Substitutions in a nanobody against a HigB family toxin

A surface that mixes nonpolar side chains with charged ones poses a chemical problem: a binder must cover the nonpolar patches without stranding the neighbouring charges away from water. The target here, a HigB family toxin from a type II toxin-antitoxin system of Duganella, presents such a surface, and the binder is a nanobody (VHH). All structures and binding effects described here are predicted by computation, and none is measured in a laboratory.

Target sequence: MRLVSLKVLKDFCSRRPDASGSVRQWAQRIDSITPGNFSELRSFFGSVDHISPFTVFNLGGNKFRLIATVHYASGAVFIRWMLTHAEYDKWTRRYLQGKIKK

Starting nanobody: QVQLQESGGGLVQPGGSLRLSCAASGTGFDYFWMGWYRQAPGKERELVASIFAGDITSYAESVEGRFTISRDNVKNTLYLQMNSLKPEDTAMYYCRDFTSNSWGQGTQVTVSS

Predicted starting complex, target first:
Amino acid sequence: MRLVSLKVLKDFCSRRPDASGSVRQWAQRIDSITPGNFSELRSFFGSVDHISPFTVFNLGGNKFRLIATVHYASGAVFIRWMLTHAEYDKWTRRYLQGKIKK
Amino acid sequence: QVQLQESGGGLVQPGGSLRLSCAASGTGFDYFWMGWYRQAPGKERELVASIFAGDITSYAESVEGRFTISRDNVKNTLYLQMNSLKPEDTAMYYCRDFTSNSWGQGTQVTVSS
């Protein structure tokens, strides 16, 4: 699938170099696959959640979260946030409060 | 827009070496994720080597230990050093910038006795 907004990953890897290996593995896998729906996407990853309208990937075991919008018809993945576990906890509270721009 | 131009291909004997160059130009180029692909006649284009986040390299199994990807940020150039070349390395080689999804026009590598 085509990756959009790789700057989000570049900025995160600059502040968290320990994420670079797992981010590379994720990015290479996404680039090599063309799933038609969430069920197919999930089959390529061990841990993926859908939190409408977002898809949430676990990276580096449980250390990092990548939040994207996946457009299956166009084959594009829009990277929205790259977060640590603690940052994701804060993000989910804001999401439940309706404070996350969709 | 990013433009990529490969050079350094040619005819070489088995066991020989070549160094490919990919000159990058245009606005917004940052070297975050780049790679070399190759396509032999009748085959699909395959990723041969990549460099990620400035220093994380990856290689296809068929070229690991023989090929080395590197970059020169001053010259805006990506390199592929190819050693111990084999006839099965014969292909058109392409440079790709993943950030802009830009491709070069390719450079031919031919390994024959």

Residues are numbered sequentially along each chain, not by an antibody scheme. The site is helical apart from target L3, which lies in a strand. In CDR1 of the starting binder, D30 forms a salt bridge with target K10, F32 rests on target L6, L9 and K10, and W33 covers target L3, A27, Q28 and D31. In CDR2, F52 lies against target V23 and R24, and I56 against target S20. In CDR3, R96 forms a salt bridge with target D31, which F98 also contacts. Each mutant is made from, and compared with, the best design so far, called the incumbent. Substitutions always refer to the binder.

With F98Y in place, the target is predicted to be engaged better than by the starting design. This CDR3 ring sits against target D31 both before and after the substitution, while binder W33 loses its contact with that residue. The added hydroxyl plausibly suits a polar part of the site, although the contacts show no new bond to account for the gain. The mutant becomes the incumbent.

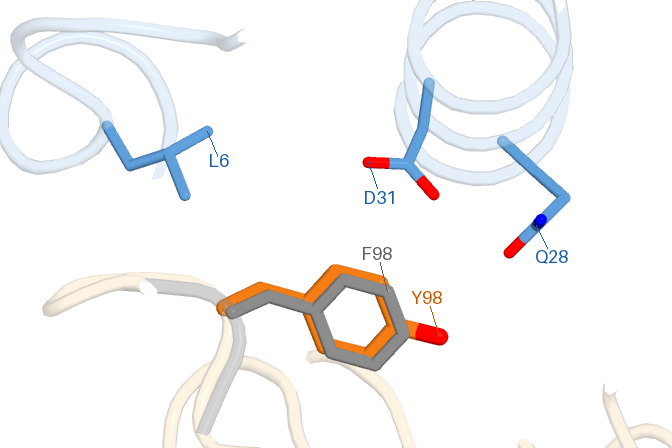
F98Y near target L6, Q28 and D31, with the old side chain in gray, the new one in orange and target residues in blue. The close-ups each come from a single predicted structure, whose polar contacts are dashed; the discussion ignores those that don't recur across predictions.

Under F32R, the computed affinity falls sharply. In the incumbent, F32 of CDR1 lies on target L9 and K10, whereas the mutant cannot be placed on the target with confidence. Arginine probably fails by removing a nonpolar cover from the leucine and bringing a positive charge next to the lysine. F32 is retained.

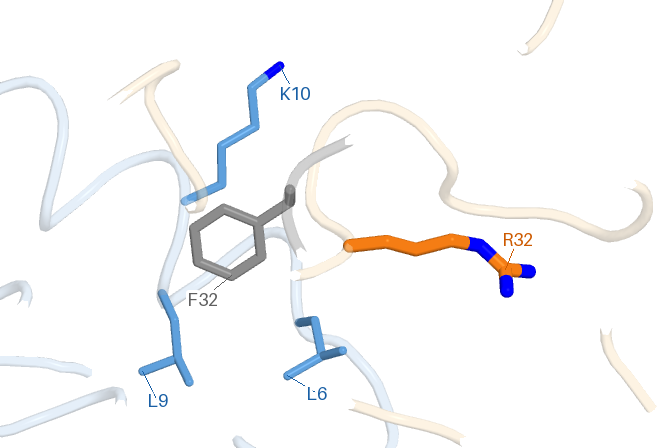
F32R with target L6, L9 and K10.

I56T likely makes the nanobody a looser binder than the incumbent, according to the prediction. The CDR2 isoleucine rests on target S20, but the smaller, more polar threonine only grazes S20 and R24. Elsewhere, binder framework residue L47 gains contact with target Q28, and binder S58 with target R24. These gains apparently do not compensate in this background, and the mutant is set aside.

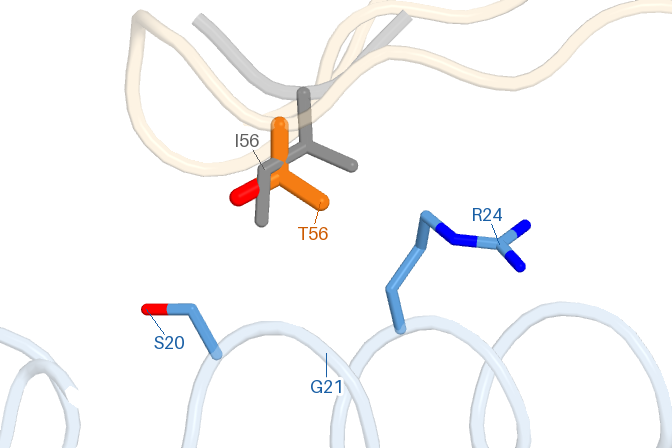
I56T with target S20, G21 and R24.

The Y31D mutant is predicted to bind the target worse than the incumbent. Neither tyrosine nor aspartate at this CDR1 position holds a steady contact with the target, so the contacts do not explain the loss. The incumbent is unchanged.

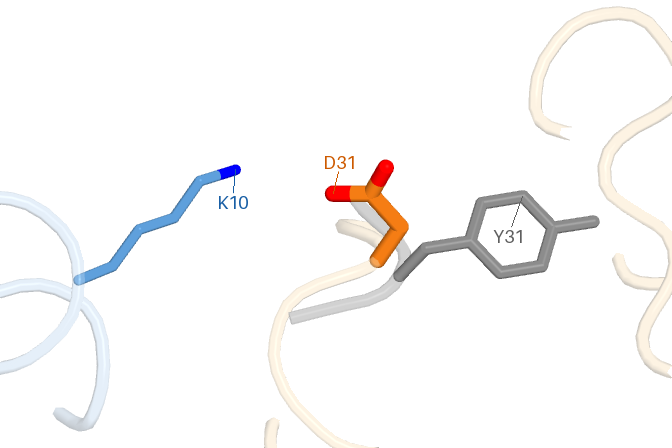
Y31D with target K10.

With G54K in place, the modelled target is engaged about as well as by the incumbent. This CDR2 position makes no lasting contact as either glycine or lysine, which is consistent with the long, charged side chain remaining in solvent. The substitution is not adopted.

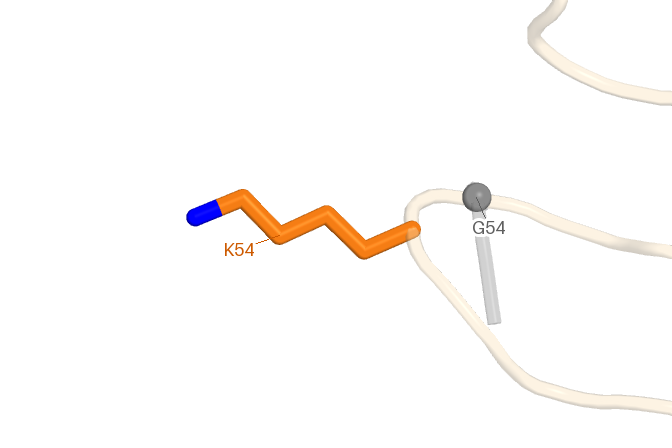
G54K, with no target residue close enough to be drawn.

Under T99S, the predicted affinity hardly moves. Threonine and serine at this CDR3 position both just brush target L6, so the missing methyl group seems to contribute little. The salt bridge between binder D30 and target K10 disappears without evident cost. The incumbent stands.

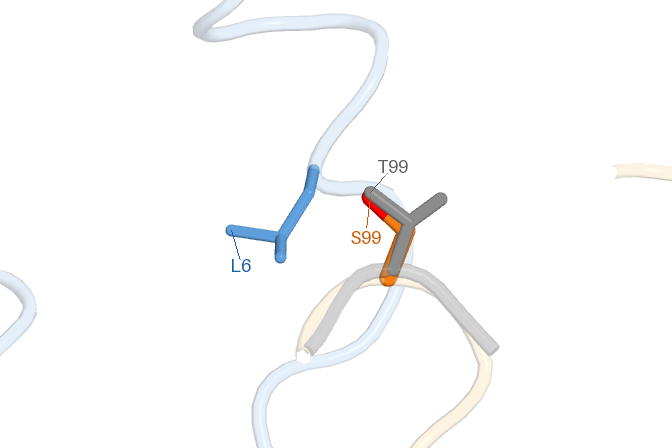
T99S with target L6.

Together, G54K and I56T are expected to make the nanobody a tighter binder than the incumbent. K54 still has no steady contact, and T56 trades the isoleucine's packing on target S20 for light touches on S20, G21 and R24. Binder L47 again meets target Q28, and binder S58 meets target R24. Those additions also appear with I56T alone, so they do not explain why a neutral substitution and an unfavorable one help in combination. The two may jointly affect how CDR2 sits, but that is conjecture. Both are carried forward in the new incumbent.

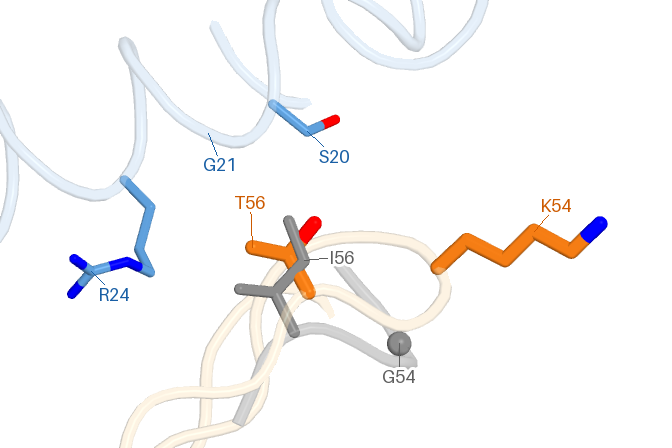
I56T and G54K with target S20, G21 and R24.

The W33D mutant is predicted to bind far worse than the incumbent. W33 of CDR1 spans target L3, L6, A27 and Q28, joining the strand and helical parts of the site, and with aspartate no reliable binding arrangement emerges. A short carboxylate cannot replace the broad indole face on these mostly nonpolar residues, and it may also be repelled by nearby target D31. W33 is retained.

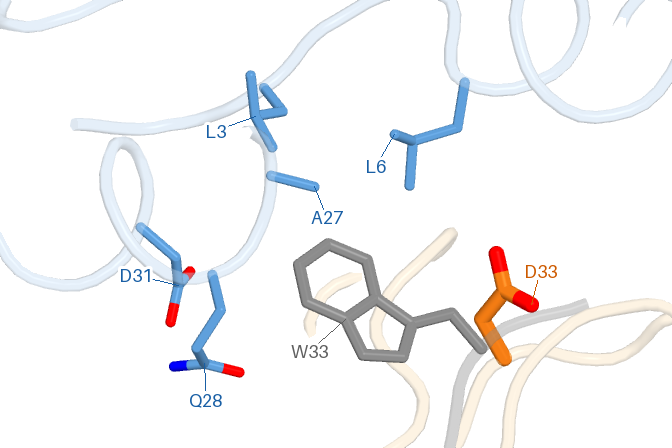
W33D, laid onto the earlier design's pose, with target L3, L6, A27, Q28 and D31.

With S58T in place, the target is engaged much worse in the prediction than by the incumbent. S58 of CDR2 fits against target R24, whereas threonine makes only marginal contact, and binder L47 loses its hold on target Q28. So large a loss from an added methyl group suggests a close fit with little room for a branched side chain. Serine stays.

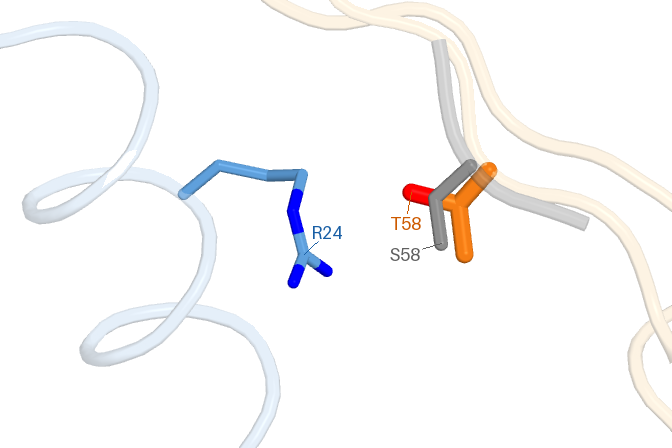
S58T with target R24.

Under D30Y, the computed affinity moves downward. D30 of CDR1 lies against target K10 and pairs with its charge. Tyrosine instead contacts target K7 and K10 and forms a hydrogen bond to the K7 backbone. Binder F32 gains contact with target L6, while binder L47 loses target Q28. The new contacts apparently do not make up for removing a negative charge beside the lysines and for the change at L47. The mutant is not kept.

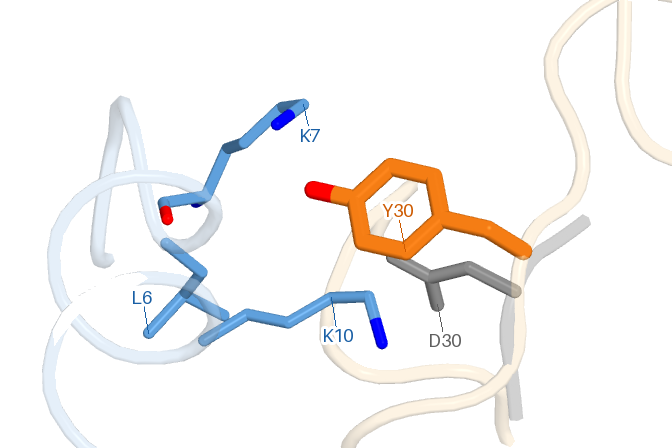
D30Y with target L6, K7 and K10.

F52R is predicted to make the nanobody a much looser binder than the incumbent. The CDR2 phenylalanine covers target V23 and R24, and the mutant yields no dependable model of the complex. As at binder position 32, the likely cause is the exchange of a ring that suits a nonpolar residue for a positive charge facing another positive charge. F52 is retained.

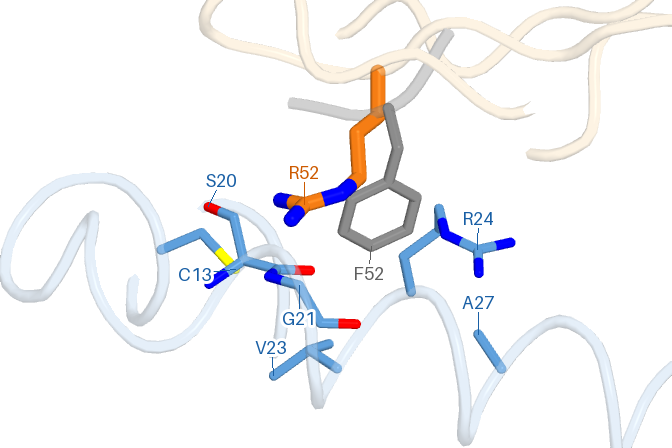
F52R, laid onto the earlier design's pose, with target C13, S20, G21, V23, R24 and A27.

Y31D, now made in the background containing K54 and T56, is predicted to bind the target better than the incumbent. Where the tyrosine has no steady contact, the aspartate lightly touches target K10, and binder D30 gains a backbone hydrogen bond with that lysine. Extra negative charge near K10 may help, but it cannot be a sufficient explanation, because the same substitution is unfavorable in the earlier background, where it does not reach the target. The mutant becomes the incumbent.

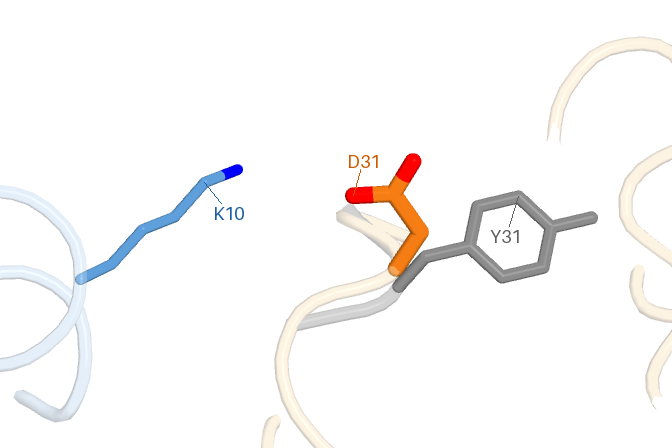
Y31D with target K10.

With S50N and R96F in place, the target is expected to be engaged far worse than by the incumbent. Beforehand, S50 of CDR2 skims target R24, and R96 of CDR3 forms the salt bridge with target D31. Afterwards, the position of the binder is uncertain. Losing the charge partner of target D31 is a plausible cause, but asparagine could also crowd R24, and neither substitution is tested alone. Both are discarded.

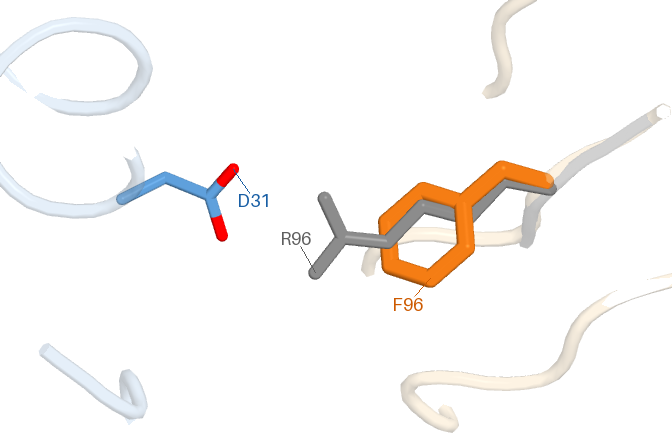
R96F, laid onto the earlier design's pose, with target D31.

Under D30Y, repeated now that binder position 31 is aspartate, the predicted affinity drops steeply. D30 in this incumbent has a backbone hydrogen bond with target K10. The tyrosine instead lies against K10 and again bonds to the target K7 backbone, and binder L47 again loses target Q28. The neighbouring aspartate therefore does not rescue the substitution, and the recurring loss at L47 suggests that the bulky ring shifts the binder as a whole. D30 is retained.

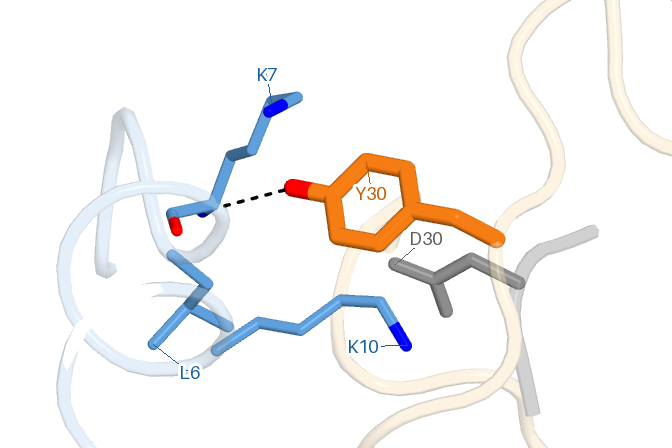
D30Y with target L6, K7 and K10.

S58D combined with Y98S likely makes the nanobody, as modelled, a far looser binder than the incumbent. S58 of CDR2 contacts target R24 and Y98 of CDR3 contacts target D31, but the double mutant has no credible placement. Although aspartate could in principle pair with R24, position 58 has already proved sensitive to a small increase in size, and serine at position 98 removes an entire ring. The effects cannot be separated, and neither substitution is kept.

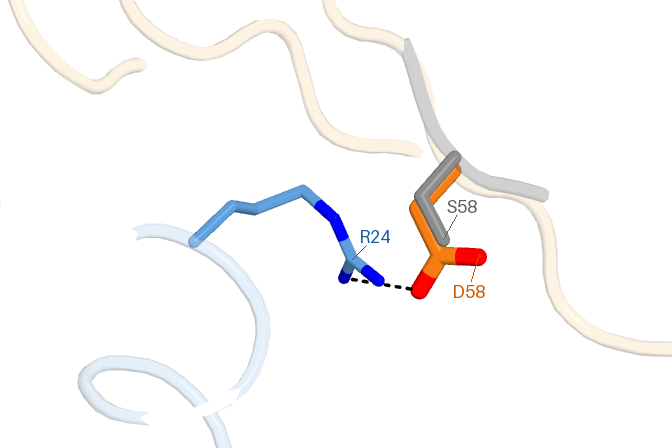
S58D with target R24.

The T99Y mutant is predicted to bind the target better than the incumbent. Threonine at this CDR3 position only brushes target L6, whereas tyrosine lies against both L6 and K7. Binder D30 also exchanges its backbone hydrogen bond for packing and a salt bridge with target K10. Given that serine here is neutral, the gain probably comes from a ring long enough to cover the leucine and the aliphatic part of K7. The substitution is carried forward.

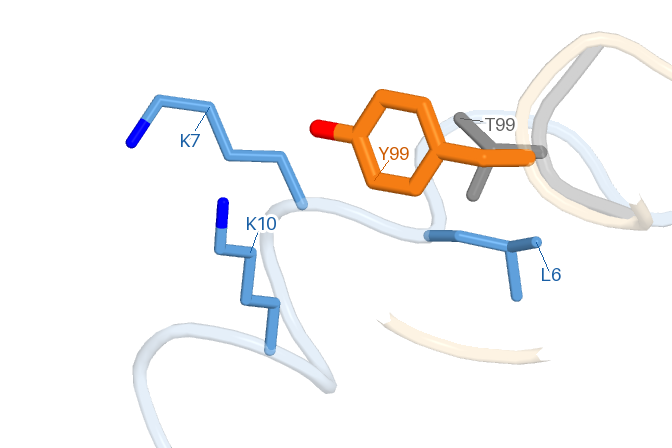
T99Y with target L6, K7 and K10.

This mutant is the best design overall. It carries Y31D, G54K, I56T, F98Y and T99Y and is predicted to bind far better than the starting nanobody.

Final nanobody: QVQLQESGGGLVQPGGSLRLSCAASGTGFDDFWMGWYRQAPGKERELVASIFAKDTTSYAESVEGRFTISRDNVKNTLYLQMNSLKPEDTAMYYCRDYYSNSWGQGTQVTVSS

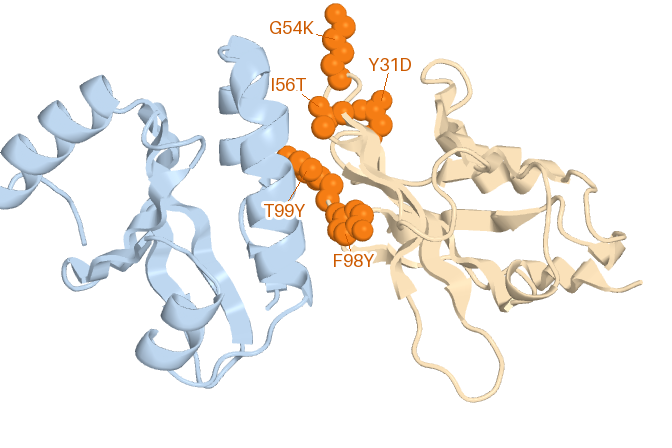
The whole final complex, with the target in pale blue, the binder in pale orange and the side chains that differ from the start as orange spheres.

The final interface is modelled with confidence, and the predictions favor aromatic side chains over its nonpolar patches. Binder F32 covers target L9, K10 and C13; W33 covers target L3, L6, A27 and Q28; F52 covers target V23 and R24; and Y99 covers target L6 and K7. Polar parts of the site are met by binder Y98, which now forms a hydrogen bond with target Q28, and by opposite charges: binder D30 at target K10 and binder R96 at target D31, though the role of R96 is not isolated. Beside target R24, the predictions favor a small serine at position 58, with T56 against target S20 and R24 and framework L47 against target Q28.

The preferences at binder positions 31, 54 and 56 depend on context, since T56 helps only alongside K54, and aspartate at 31 only once both are present. The predictions argue against charged replacements for the rings at binder positions 32, 33 and 52, against tyrosine in place of D30, and against added bulk at position 58.